# Designing a nanobody against a YdhG-like protein

The target was a YdhG-like domain-containing protein from Eubacteriales. The site lay across its strands and adjoining loops, with a few helical residues also taking part.

Target sequence: MEKLRGLILDCSPDITEKISWGMATFVLNGNLVHFSSQKRHLGFHPTPSAIKAFADQLGEYSYSKGTVQFPYDKPMPYDPIRKMVLFRVEEQQKK

Starting nanobody (VHH): QVQLQESGGGLEQAGDSLRLSCAASGLLDEDDVMGWFRQAPGKEREFVAYILIIDSSTYYTNSVKGRFTISRDNAKNTVYLQMNSLKPEDTAVYYCARHDLDDDYEDDDEITYWGQGTQVTVSS

Here is the predicted structure of the unmutated complex.
Amino acid sequence: MEKLRGLILDCSPDITEKISWGMATFVLNGNLVHFSSQKRHLGFHPTPSAIKAFADQLGEYSYSKGTVQFPYDKPMPYDPIRKMVLFRVEEQQKK
Amino acid sequence: QVQLQESGGGLEQAGDSLRLSCAASGLLDEDDVMGWFRQAPGKEREFVAYILIIDSSTYYTNSVKGRFTISRDNAKNTVYLQMNSLKPEDTAVYYCARHDLDDDYEDDDEITYWGQGTQVTVSS
């Protein structure tokens, strides 16, 4: 989580973080992304627009319209995560 | 519009069990989270537990872990909080809540729907 947190905060100096519903929540002009810590996986909630834009890069992971699951027993896919967070940053800056 | 109705609160003795119910009216998105918060007299409302609608994954605040269980019934659109081994410090108004993780509103209050609350009192 520490490496992931640092990666997300590096996407923009305007990102802040909070705990909401027990979830790590990142904020830039509104909620940006959420992470839900589960027993065997990390839930990533970057909104449906980010998942739609990057769906072809999520091939081996379980995902829905707005949620991706990253099992802890597999390498964390930092590059797709960074890309999705940067995409969300751009969306929030255009508001 | 989603509306939430809690039920099941009451007066219990320490060590007893109680089950709260929260019926949701309206459509739930698979990317919603539902859960429970509580507010003891003179304290701020605090998170207790959530369940993700998409896969029923759960999470608990440390003070209730191992004693409380959140669950749902898809057919009834209802979330439950089973509270075992109750302690006097569990005394609070318990609020059911729904949060839309897909929205990018400016703060959580605009994307969170709250129930009316149900009182749970645990005597020592």
């Amino acid at each position: 989580m520490e490496k992931l947190r640092g990666l997300i905060l590096d996407c923009s100096p305007d990102i802040t973080e909070k705990i909401s519903w027990g979830m790590a929540t990142f904020v830039l002009n509104g909620n940006l992304v959420h992470f839900s810590s589960q027993k065997r996986h990390l839930g990533f909630h970057p909104t449906p627009s980010a998942i739609k834009a990057f769906a072809d890069q999520l091939g081996e992971y379980s995902y829905s319209k707005g949620t991706v699951q990253f099992p802890y027993d597999k390498p964390m896919p930092y590059d797709p995560i960074r890309k999705m967070v940067l995409f969300r940053v751009e969306e929030q800056q255009k508001k | 519009q989603v509306q939430l109705q809690e039920s099941g609160g009451g007066l219990e003795q320490a060590g007893d069990s109680l089950r709260l119910s929260c019926a949701a009216s309206g459509l739930l998105d698979e990317d919603d989270v539902m859960g429970w918060f509580r507010q003891a007299p003179g304290k701020e409302r605090e998170f207790v537990a959530y369940i993700l609608i998409i896969d029923s994954s759960t999470y608990y605040t440390n003070s209730v872990k191992g004693r409380f269980t959140i669950s749902r019934d898809n057919a009834k659109n209802t979330v439950y909080l089973q509270m075992n081994s109750l302690k006097p410090e569990d005394t609070a108004v318990y609020y059911c809540a729904r949060h839309d993780l897909d929205d990018d509103y400016e703060d959580d209050d605009e994307i969170t729907y709250w129930g009316q609350g149900t009182q749970v009192t645990v005597s020592s």

Nothing was measured: all structures and effects on binding were computed predictions. Numbering runs sequentially along each chain rather than following an antibody scheme. Each variant was made from the best design so far, called the parent.

## 1. Ile54→Val/His99→Arg

In the starting binder, Ile54 in CDR2 rested against target Ser64, and His99 in CDR3 against target Trp21. The predicted effect of Ile54→Val/His99→Arg on binding was favorable, and the variant became the parent.

Val54 now met target Thr67. Arg99 kept the tryptophan contact and hydrogen-bonded to target Ser20 and His34, while binder Asp31 and Asp104 gained salt bridges to target Lys65 and Lys95, respectively. Valine's fit and arginine's reach may both have helped, but this pair could not separate them.

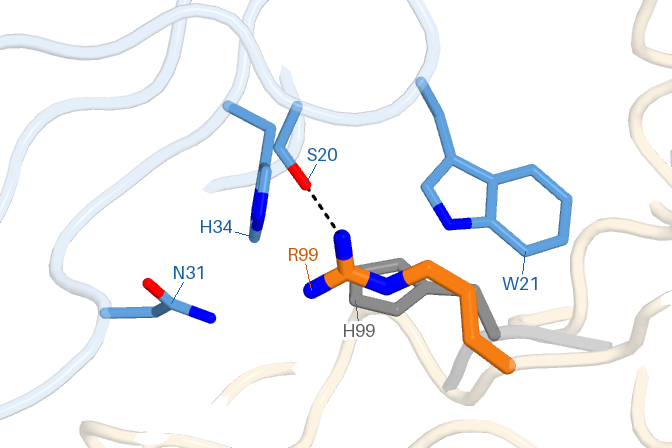
His99→Arg beside target Ser20, Trp21, Asn31 and His34, with the old side chain gray, the new one orange and target residues blue. Here and below, any dashes link polar atoms that lie close in one sampled model; the text goes by what most predictions agree on, which may be fewer bonds.

## 2. Glu106→Asp

Glu106 in CDR3 lay against the target loop residues Asn29 and Gly30. Should the binder carry Glu106→Asp, the prediction ran, its affinity would hold about steady. The parent was kept.

Aspartate retained the charge but, being one carbon shorter, only grazed those residues. The glutamate's packing there probably contributed little.

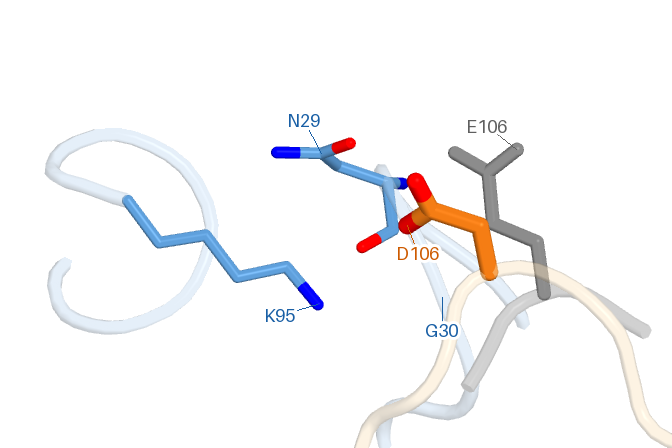
Glu106→Asp with target Asn29, Gly30 and Lys95.

## 3. Asp102→Asn

Asp102 in CDR3 sat against target Pro48. Modelled in complex with the target, the Asp102→Asn variant was seemingly a stronger binder, and it was carried forward.

Asn102 touched the same proline, so the contacts did not explain the gain. One possibility is that a neutral amide cost less than a carboxylate to pull out of water beside the nonpolar ring.

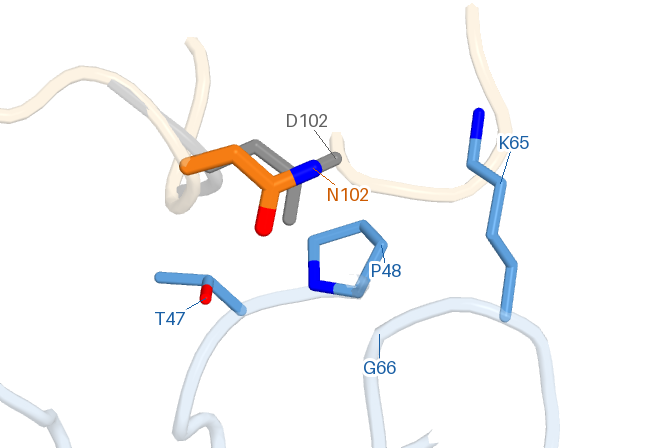
Asp102→Asn with target Thr47, Pro48, Lys65 and Gly66.

## 4. Leu101→Glu/Asn102→Tyr

In CDR3, Leu101 nestled among target Met23, His34 and His45, while Asn102 touched target Pro48. When Leu101→Glu/Asn102→Tyr was introduced into the parent, predicted binding declined sharply, and the pair was dropped.

Glu101 stayed against target His34 and hydrogen-bonded to Asn31 but left Met23 and His45. Tyr102 found no lasting partner, and CDR1 contacts with target Lys65 disappeared. Putting a charge into leucine's niche was a plausible cause, although the bulky tyrosine may have contributed.

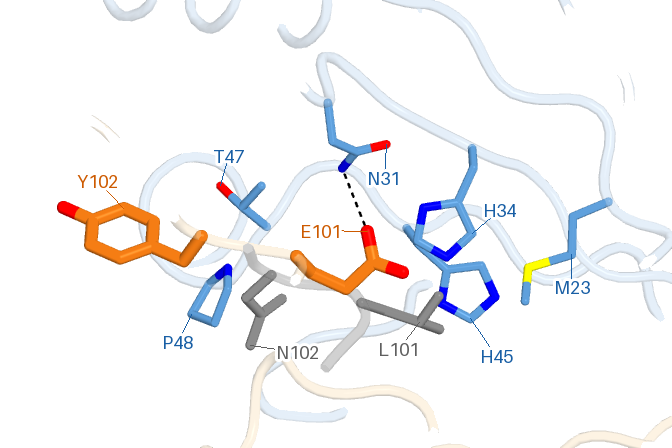
Leu101→Glu/Asn102→Tyr with target Met23, Asn31, His34, His45 and Pro48.

## 5. Asp31→Tyr

Asp31 in CDR1 formed a salt bridge with target Lys65 and a hydrogen bond to the backbone of target Gly66. Predicted engagement of the target by the Asp31→Tyr variant waned, so aspartate stayed.

The ring lay against target Pro48, Lys65 and Gly66, but the polar bonds were gone, as was the salt bridge from binder Asp29 to Lys65. This lysine-bearing loop apparently suited an acidic partner better than extra aromatic surface.

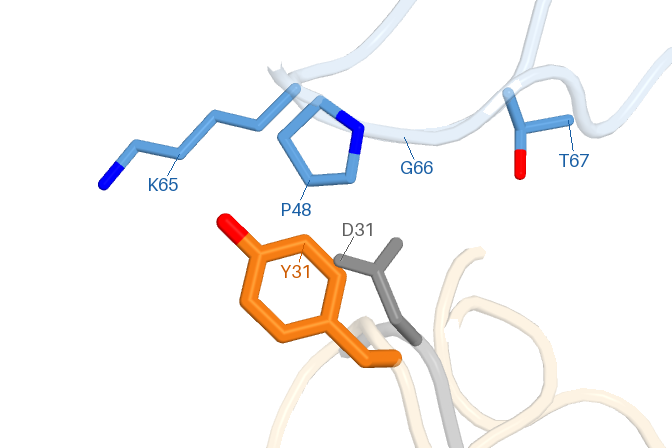
Asp31→Tyr with target Pro48, Lys65, Gly66 and Thr67.

## 6. Tyr105→Ser/Glu106→Asp

In this parent's CDR3, Tyr105 only brushed target Gly30 and Asn31, and Glu106 scarcely reached Gly30. Under Tyr105→Ser/Glu106→Asp, computed affinity went up, making this the new parent.

The Ser105 backbone hydrogen-bonded to target Asn31. Asp106 bonded through its backbone to target Lys18 and settled against Val27 and Gly30. Since Glu106→Asp alone had been neutral in an earlier parent, removing the large ring may have let the loop sit closer, though serine was never tried by itself.

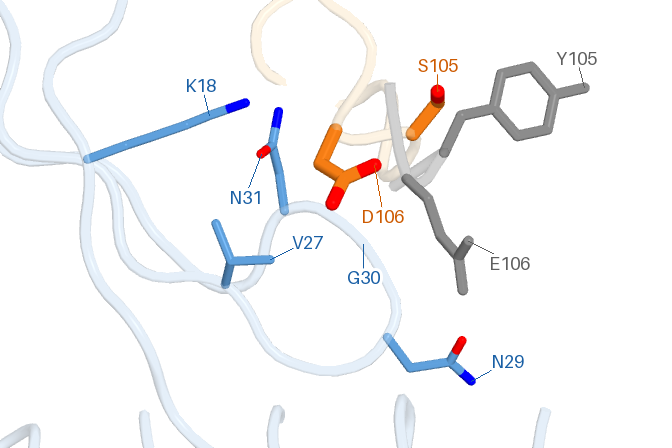
Tyr105→Ser/Glu106→Asp with target Lys18, Val27, Asn29, Gly30 and Asn31.

## 7. Val54→Ile

Val54 in CDR2 leaned on target Thr67, and Val54→Ile restored the starting residue. Its predicted effect on binding was unfavorable, so valine remained.

Ile54 merely skimmed target Ser64. Hydrogen bonds appeared elsewhere, but binder Asp29 lost its salt bridge and Asp106 lost its hold on target Lys18 and Val27. This reversal isolated position 54, suggesting that the smaller branched side chain fitted better and had contributed to variant 1.

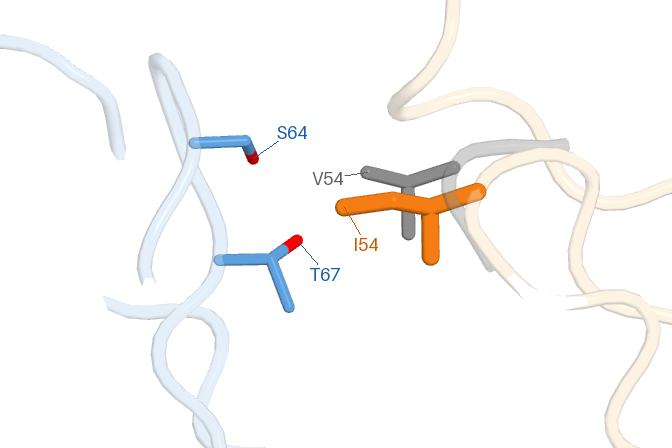
Val54→Ile with target Ser64 and Thr67.

## 8. Glu30→Thr/Asn102→Asp

Glu30 in CDR1 hydrogen-bonded to the backbone of target Lys65, and Asn102 in CDR3 adjoined target Pro48. With Glu30→Thr/Asn102→Asp in the binder, affinity was expected to fall, and neither substitution was kept.

Thr30 hardly reached the lysine, Asp102 stayed on the proline, and binder Arg99 lost its bond to target His34. Restoring the charge at 102 probably undid the gain of variant 3, leaving threonine's own cost uncertain.

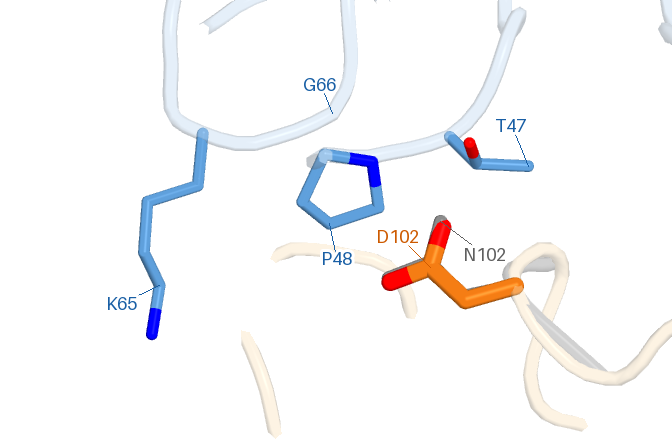
Asn102→Asp with target Thr47, Pro48, Lys65 and Gly66.

## 9. Thr112→Val

Thr112, late in CDR3, made only glancing contact with target Trp21. In the modelled complex, the Thr112→Val variant appeared to be a weaker binder and was set aside.

Replacing the hydroxyl with a methyl gave fuller contact with the tryptophan, and binder Asp104 gained a salt bridge to target Arg88. However, binder Ser105 and Asp106 lost their backbone bonds to target Asn31 and Lys18. The local gain may have come at the price of shifting the loop.

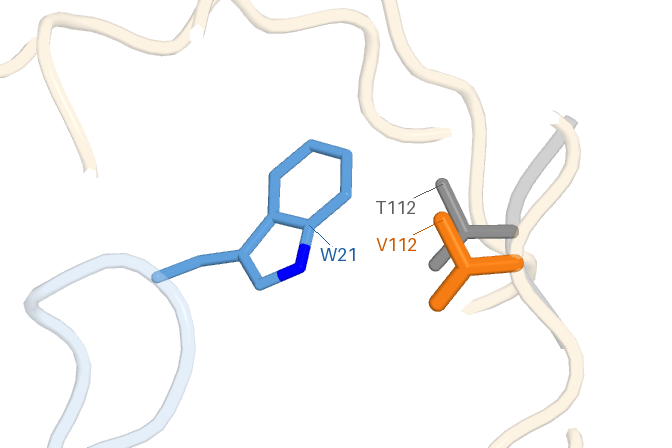
Thr112→Val with target Trp21.

## 10. Leu52→Lys/Asp103→Glu

Leu52 in CDR2 lightly touched target Met23, Ser36 and His45, while Asp103 in CDR3 grazed target Asn31. When Leu52→Lys/Asp103→Glu entered the parent, computed binding declined, and the pair was discarded.

Lys52 hydrogen-bonded to target Ser36 and lay along His45, while Glu103 remained peripheral. Binder Val54 left target Thr67, and Arg99 lost its bond to target His34. The new hydrogen bond perhaps failed to repay partial burial of a charge, but lysine was not tested alone.

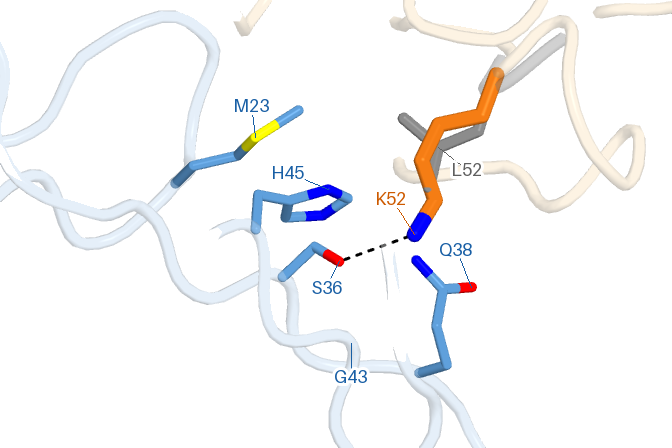
Leu52→Lys with target Met23, Ser36, Gln38 and His45.

## 11. Val54→Ile/Arg99→Tyr

Binder Val54 contacted target Thr67, while Arg99 lay against target Trp21 and bonded to Ser20 and His34. Modelled engagement by the Val54→Ile/Arg99→Tyr variant weakened, so the parent stood.

Tyr99 touched target Trp21 and His34 and hydrogen-bonded to Asn31 and His34, but the backbone bonds from binder Ser105 and Asp106 vanished. Isoleucine had already been unfavorable alone, so the decline could not be pinned on tyrosine.

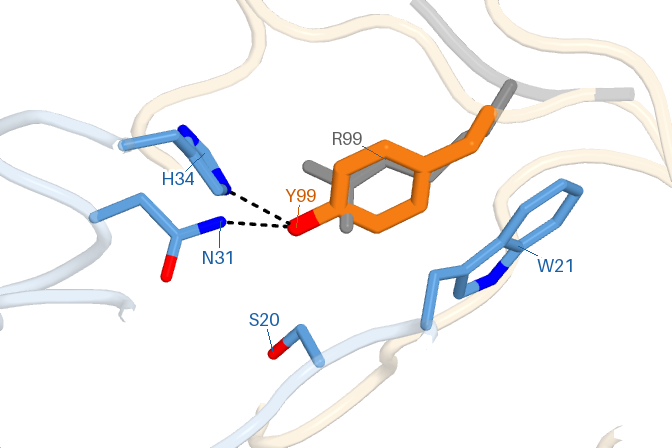
Arg99→Tyr with target Ser20, Trp21, Asn31 and His34.

## 12. Asn102→Leu/Ser105→Asn

Within CDR3, Asn102 met target Pro48, and the Ser105 backbone bonded to target Asn31. Under Asn102→Leu/Ser105→Asn, predicted affinity went down, and the parent was retained.

Leu102 spread across target His45, Thr47, Pro48 and Gly66, and Asn105 preserved the backbone bond, while binder Arg99 lost its bond to target His34. Either larger side chain may have unsettled CDR3 despite the broader contact.

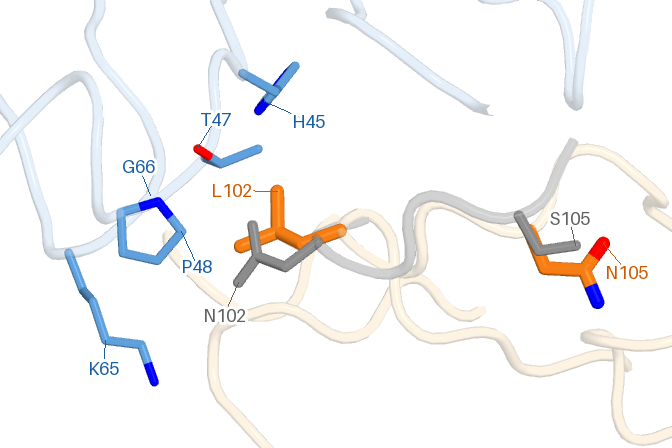
Asn102→Leu/Ser105→Asn with target His45, Thr47, Pro48 and Gly66.

## 13. Asp31→Gln/Leu101→Asn

Binder Asp31 bonded to the backbone of target Gly66, and binder Leu101 occupied the target patch of Met23, His34 and His45. The computed effect of Asp31→Gln/Leu101→Asn on binding was strongly unfavorable, and it was not adopted.

The variant could not be placed reliably on the target, so its contacts were unknown. As in variant 4, a large loss accompanied a polar replacement for Leu101, hinting at a need for nonpolar bulk, though both variants carried a second substitution.

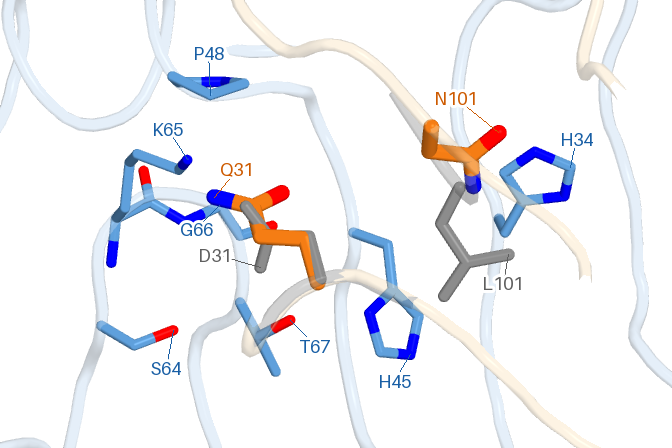
Asp31→Gln/Leu101→Asn laid onto the parent's pose, with target His34, His45, Lys65 and Gly66.

## 14. Ser57→Leu

Ser57 in CDR2 rested against target Gln38. Were the binder to carry Ser57→Leu, its predicted affinity would fall steeply, so serine was kept.

Leu57 reached target His41 as well as Gln38, and other CDR2 residues gained packing, while binder Arg99 lost its bond to target His34. These changes hardly explained so large a loss. A bulky hydrophobe may simply have been a poor match for this polar spot.

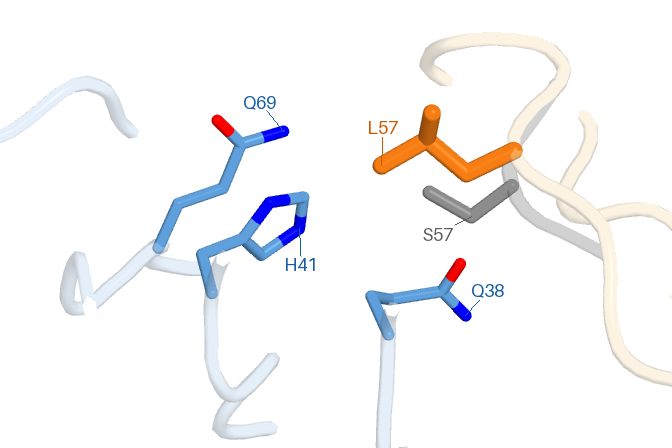
Ser57→Leu with target Gln38, His41 and Gln69.

## 15. Val33→Leu/Arg99→Lys

Val33 in CDR1 touched target Trp21 and Met23, while Arg99 in CDR3 flanked that tryptophan and bonded to target Ser20 and His34. Modelled on the target, the Val33→Leu/Arg99→Lys variant seemed no different as a binder, and the parent stayed.

Both new residues preserved the packing, but Lys99 lacked arginine's hydrogen bonds. Either a long, positively charged side chain sufficed without them, or Leu33 made up for their loss.

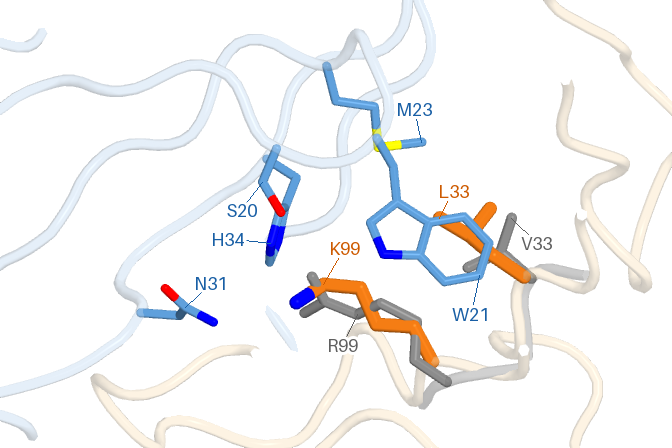
Val33→Leu/Arg99→Lys with target Ser20, Trp21, Met23 and His34.

## 16. Asp104→Tyr/Ser105→Asp

In CDR3, Asp104 formed a salt bridge with target Lys95, and both it and Ser105 bonded through their backbones to target Asn31. When Asp104→Tyr/Ser105→Asp was introduced, predicted binding declined greatly, and the variant was dropped.

The backbone bonds survived, but the salt bridge did not. An acid one position along apparently could not stand in for Asp104, although either new side chain may have carried its own penalty.

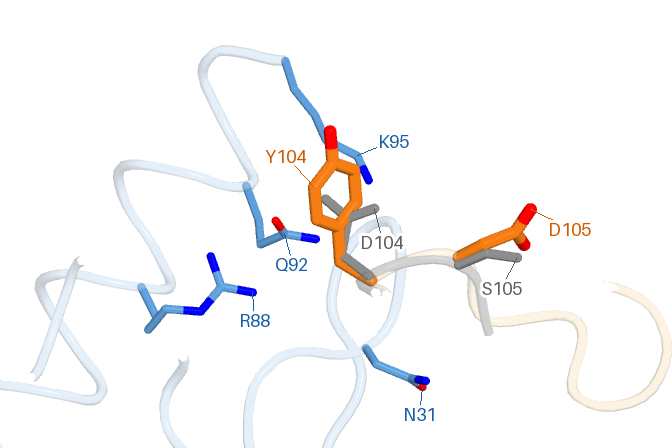
Asp104→Tyr/Ser105→Asp with target Asn31, Arg88, Gln92 and Lys95.

## 17. Tyr50→Trp

Tyr50 in CDR2 lay against target Trp21 and Met23 and hydrogen-bonded to Gln38. Computed engagement by the Tyr50→Trp variant waned, leaving tyrosine in place.

Trp50 kept that packing, reached target Ser36 and bonded to the Trp21 backbone, but gave up Gln38. Binder Val54 and Ser57 also lost touch with target Thr67 and Gln38, respectively, suggesting that the larger ring displaced the rest of CDR2.

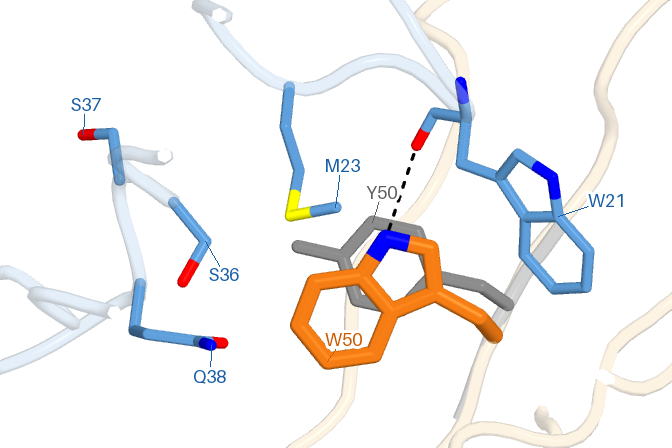
Tyr50→Trp with target Trp21, Met23, Ser36, Ser37 and Gln38.

## 18. Leu52→Val/Asn102→Asp

Binder Leu52 skimmed target Met23, Ser36 and His45, and binder Asn102 sat beside target Pro48. Under Leu52→Val/Asn102→Asp, predicted affinity dropped a long way, and neither substitution was retained.

Val52 made no consistent contact, while Asp102 still met the proline. Binder Phe47 and Asp106 slipped off target Gly22 and Val27, respectively. Aspartate was a likely contributor, given variant 3, and shortening residue 52 may also have left a gap.

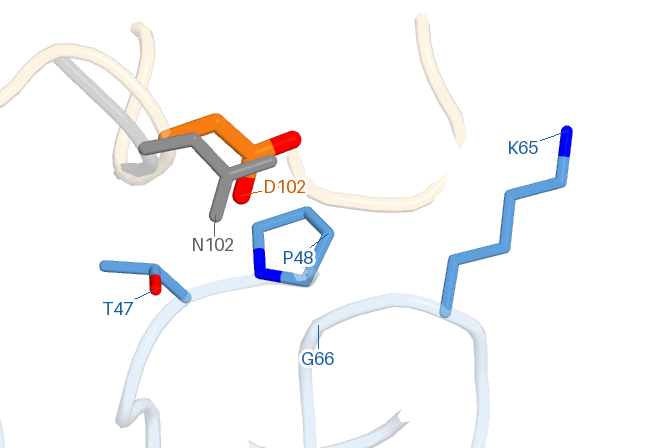
Asn102→Asp beside target Thr47, Pro48, Lys65 and Gly66.

## 19. Asn102→Thr

Asn102 in the parent's CDR3 rested on target Pro48. The predicted effect of Asn102→Thr on binding was roughly neutral, so asparagine stayed.

Thr102 kept the proline contact. Binder Asp31 gained a salt bridge to target Lys65, while Asp106 left target Val27. The result suggested that being small and uncharged mattered more here than having an amide.

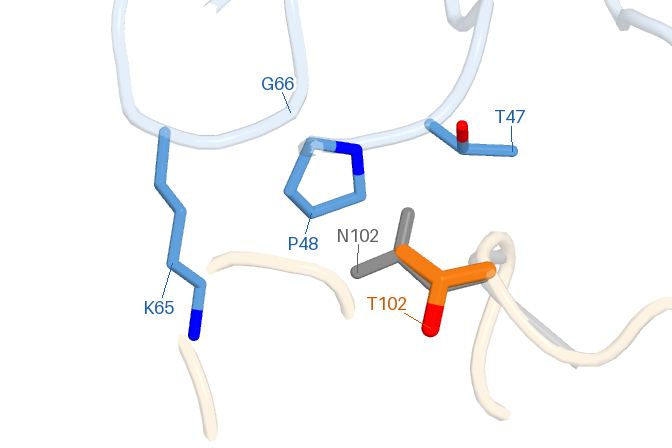
Asn102→Thr with target Thr47, Pro48, Lys65 and Gly66.

## The resulting design and its lessons

The best design was variant 6, carrying Ile54→Val/His99→Arg/Asp102→Asn/Tyr105→Ser/Glu106→Asp relative to the start. It was predicted to bind far better than the starting nanobody, with moderate confidence in the modelled interface.

Final sequence: QVQLQESGGGLEQAGDSLRLSCAASGLLDEDDVMGWFRQAPGKEREFVAYILIVDSSTYYTNSVKGRFTISRDNAKNTVYLQMNSLKPEDTAVYYCARRDLNDDSDDDDEITYWGQGTQVTVSS

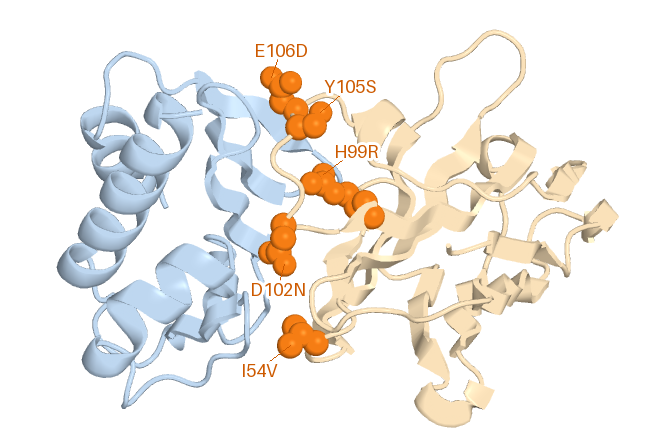
The whole final complex, with the target pale blue, the binder pale orange and side chains that differ from the start as orange spheres.

The predictions favored a binder that surrounded target Trp21 with nonpolar and aromatic side chains: Val33, Tyr50, Ala97 and the framework residues Phe37 and Phe47. Alongside them, binder Leu101 covered target Met23, His34 and His45. Position 99 suited arginine, with lysine comparable when paired with Leu33.

Around that core, the models favored compact binder residues: valine at 54, serine at 57, asparagine or threonine at 102, and serine at 105 together with Asp106. The backbone of binder residues 104–106 bonded to target Asn31 and Lys18. Acidic side chains faced the target's lysines, with binder residues 29–31 at the Lys65 loop, Asp104 at Lys95 and Asp108 at Lys18.

The predictions argued against aspartate at 102, valine at 112 and the larger residues tried at 31, 50, 54 and 57. Paired substitutions also cautioned, less conclusively, against making 101 polar or replacing Leu52 or Asp104. Extra local contact often came with losses elsewhere, so the favored side chains were those that let the neighboring loops keep their place on the target.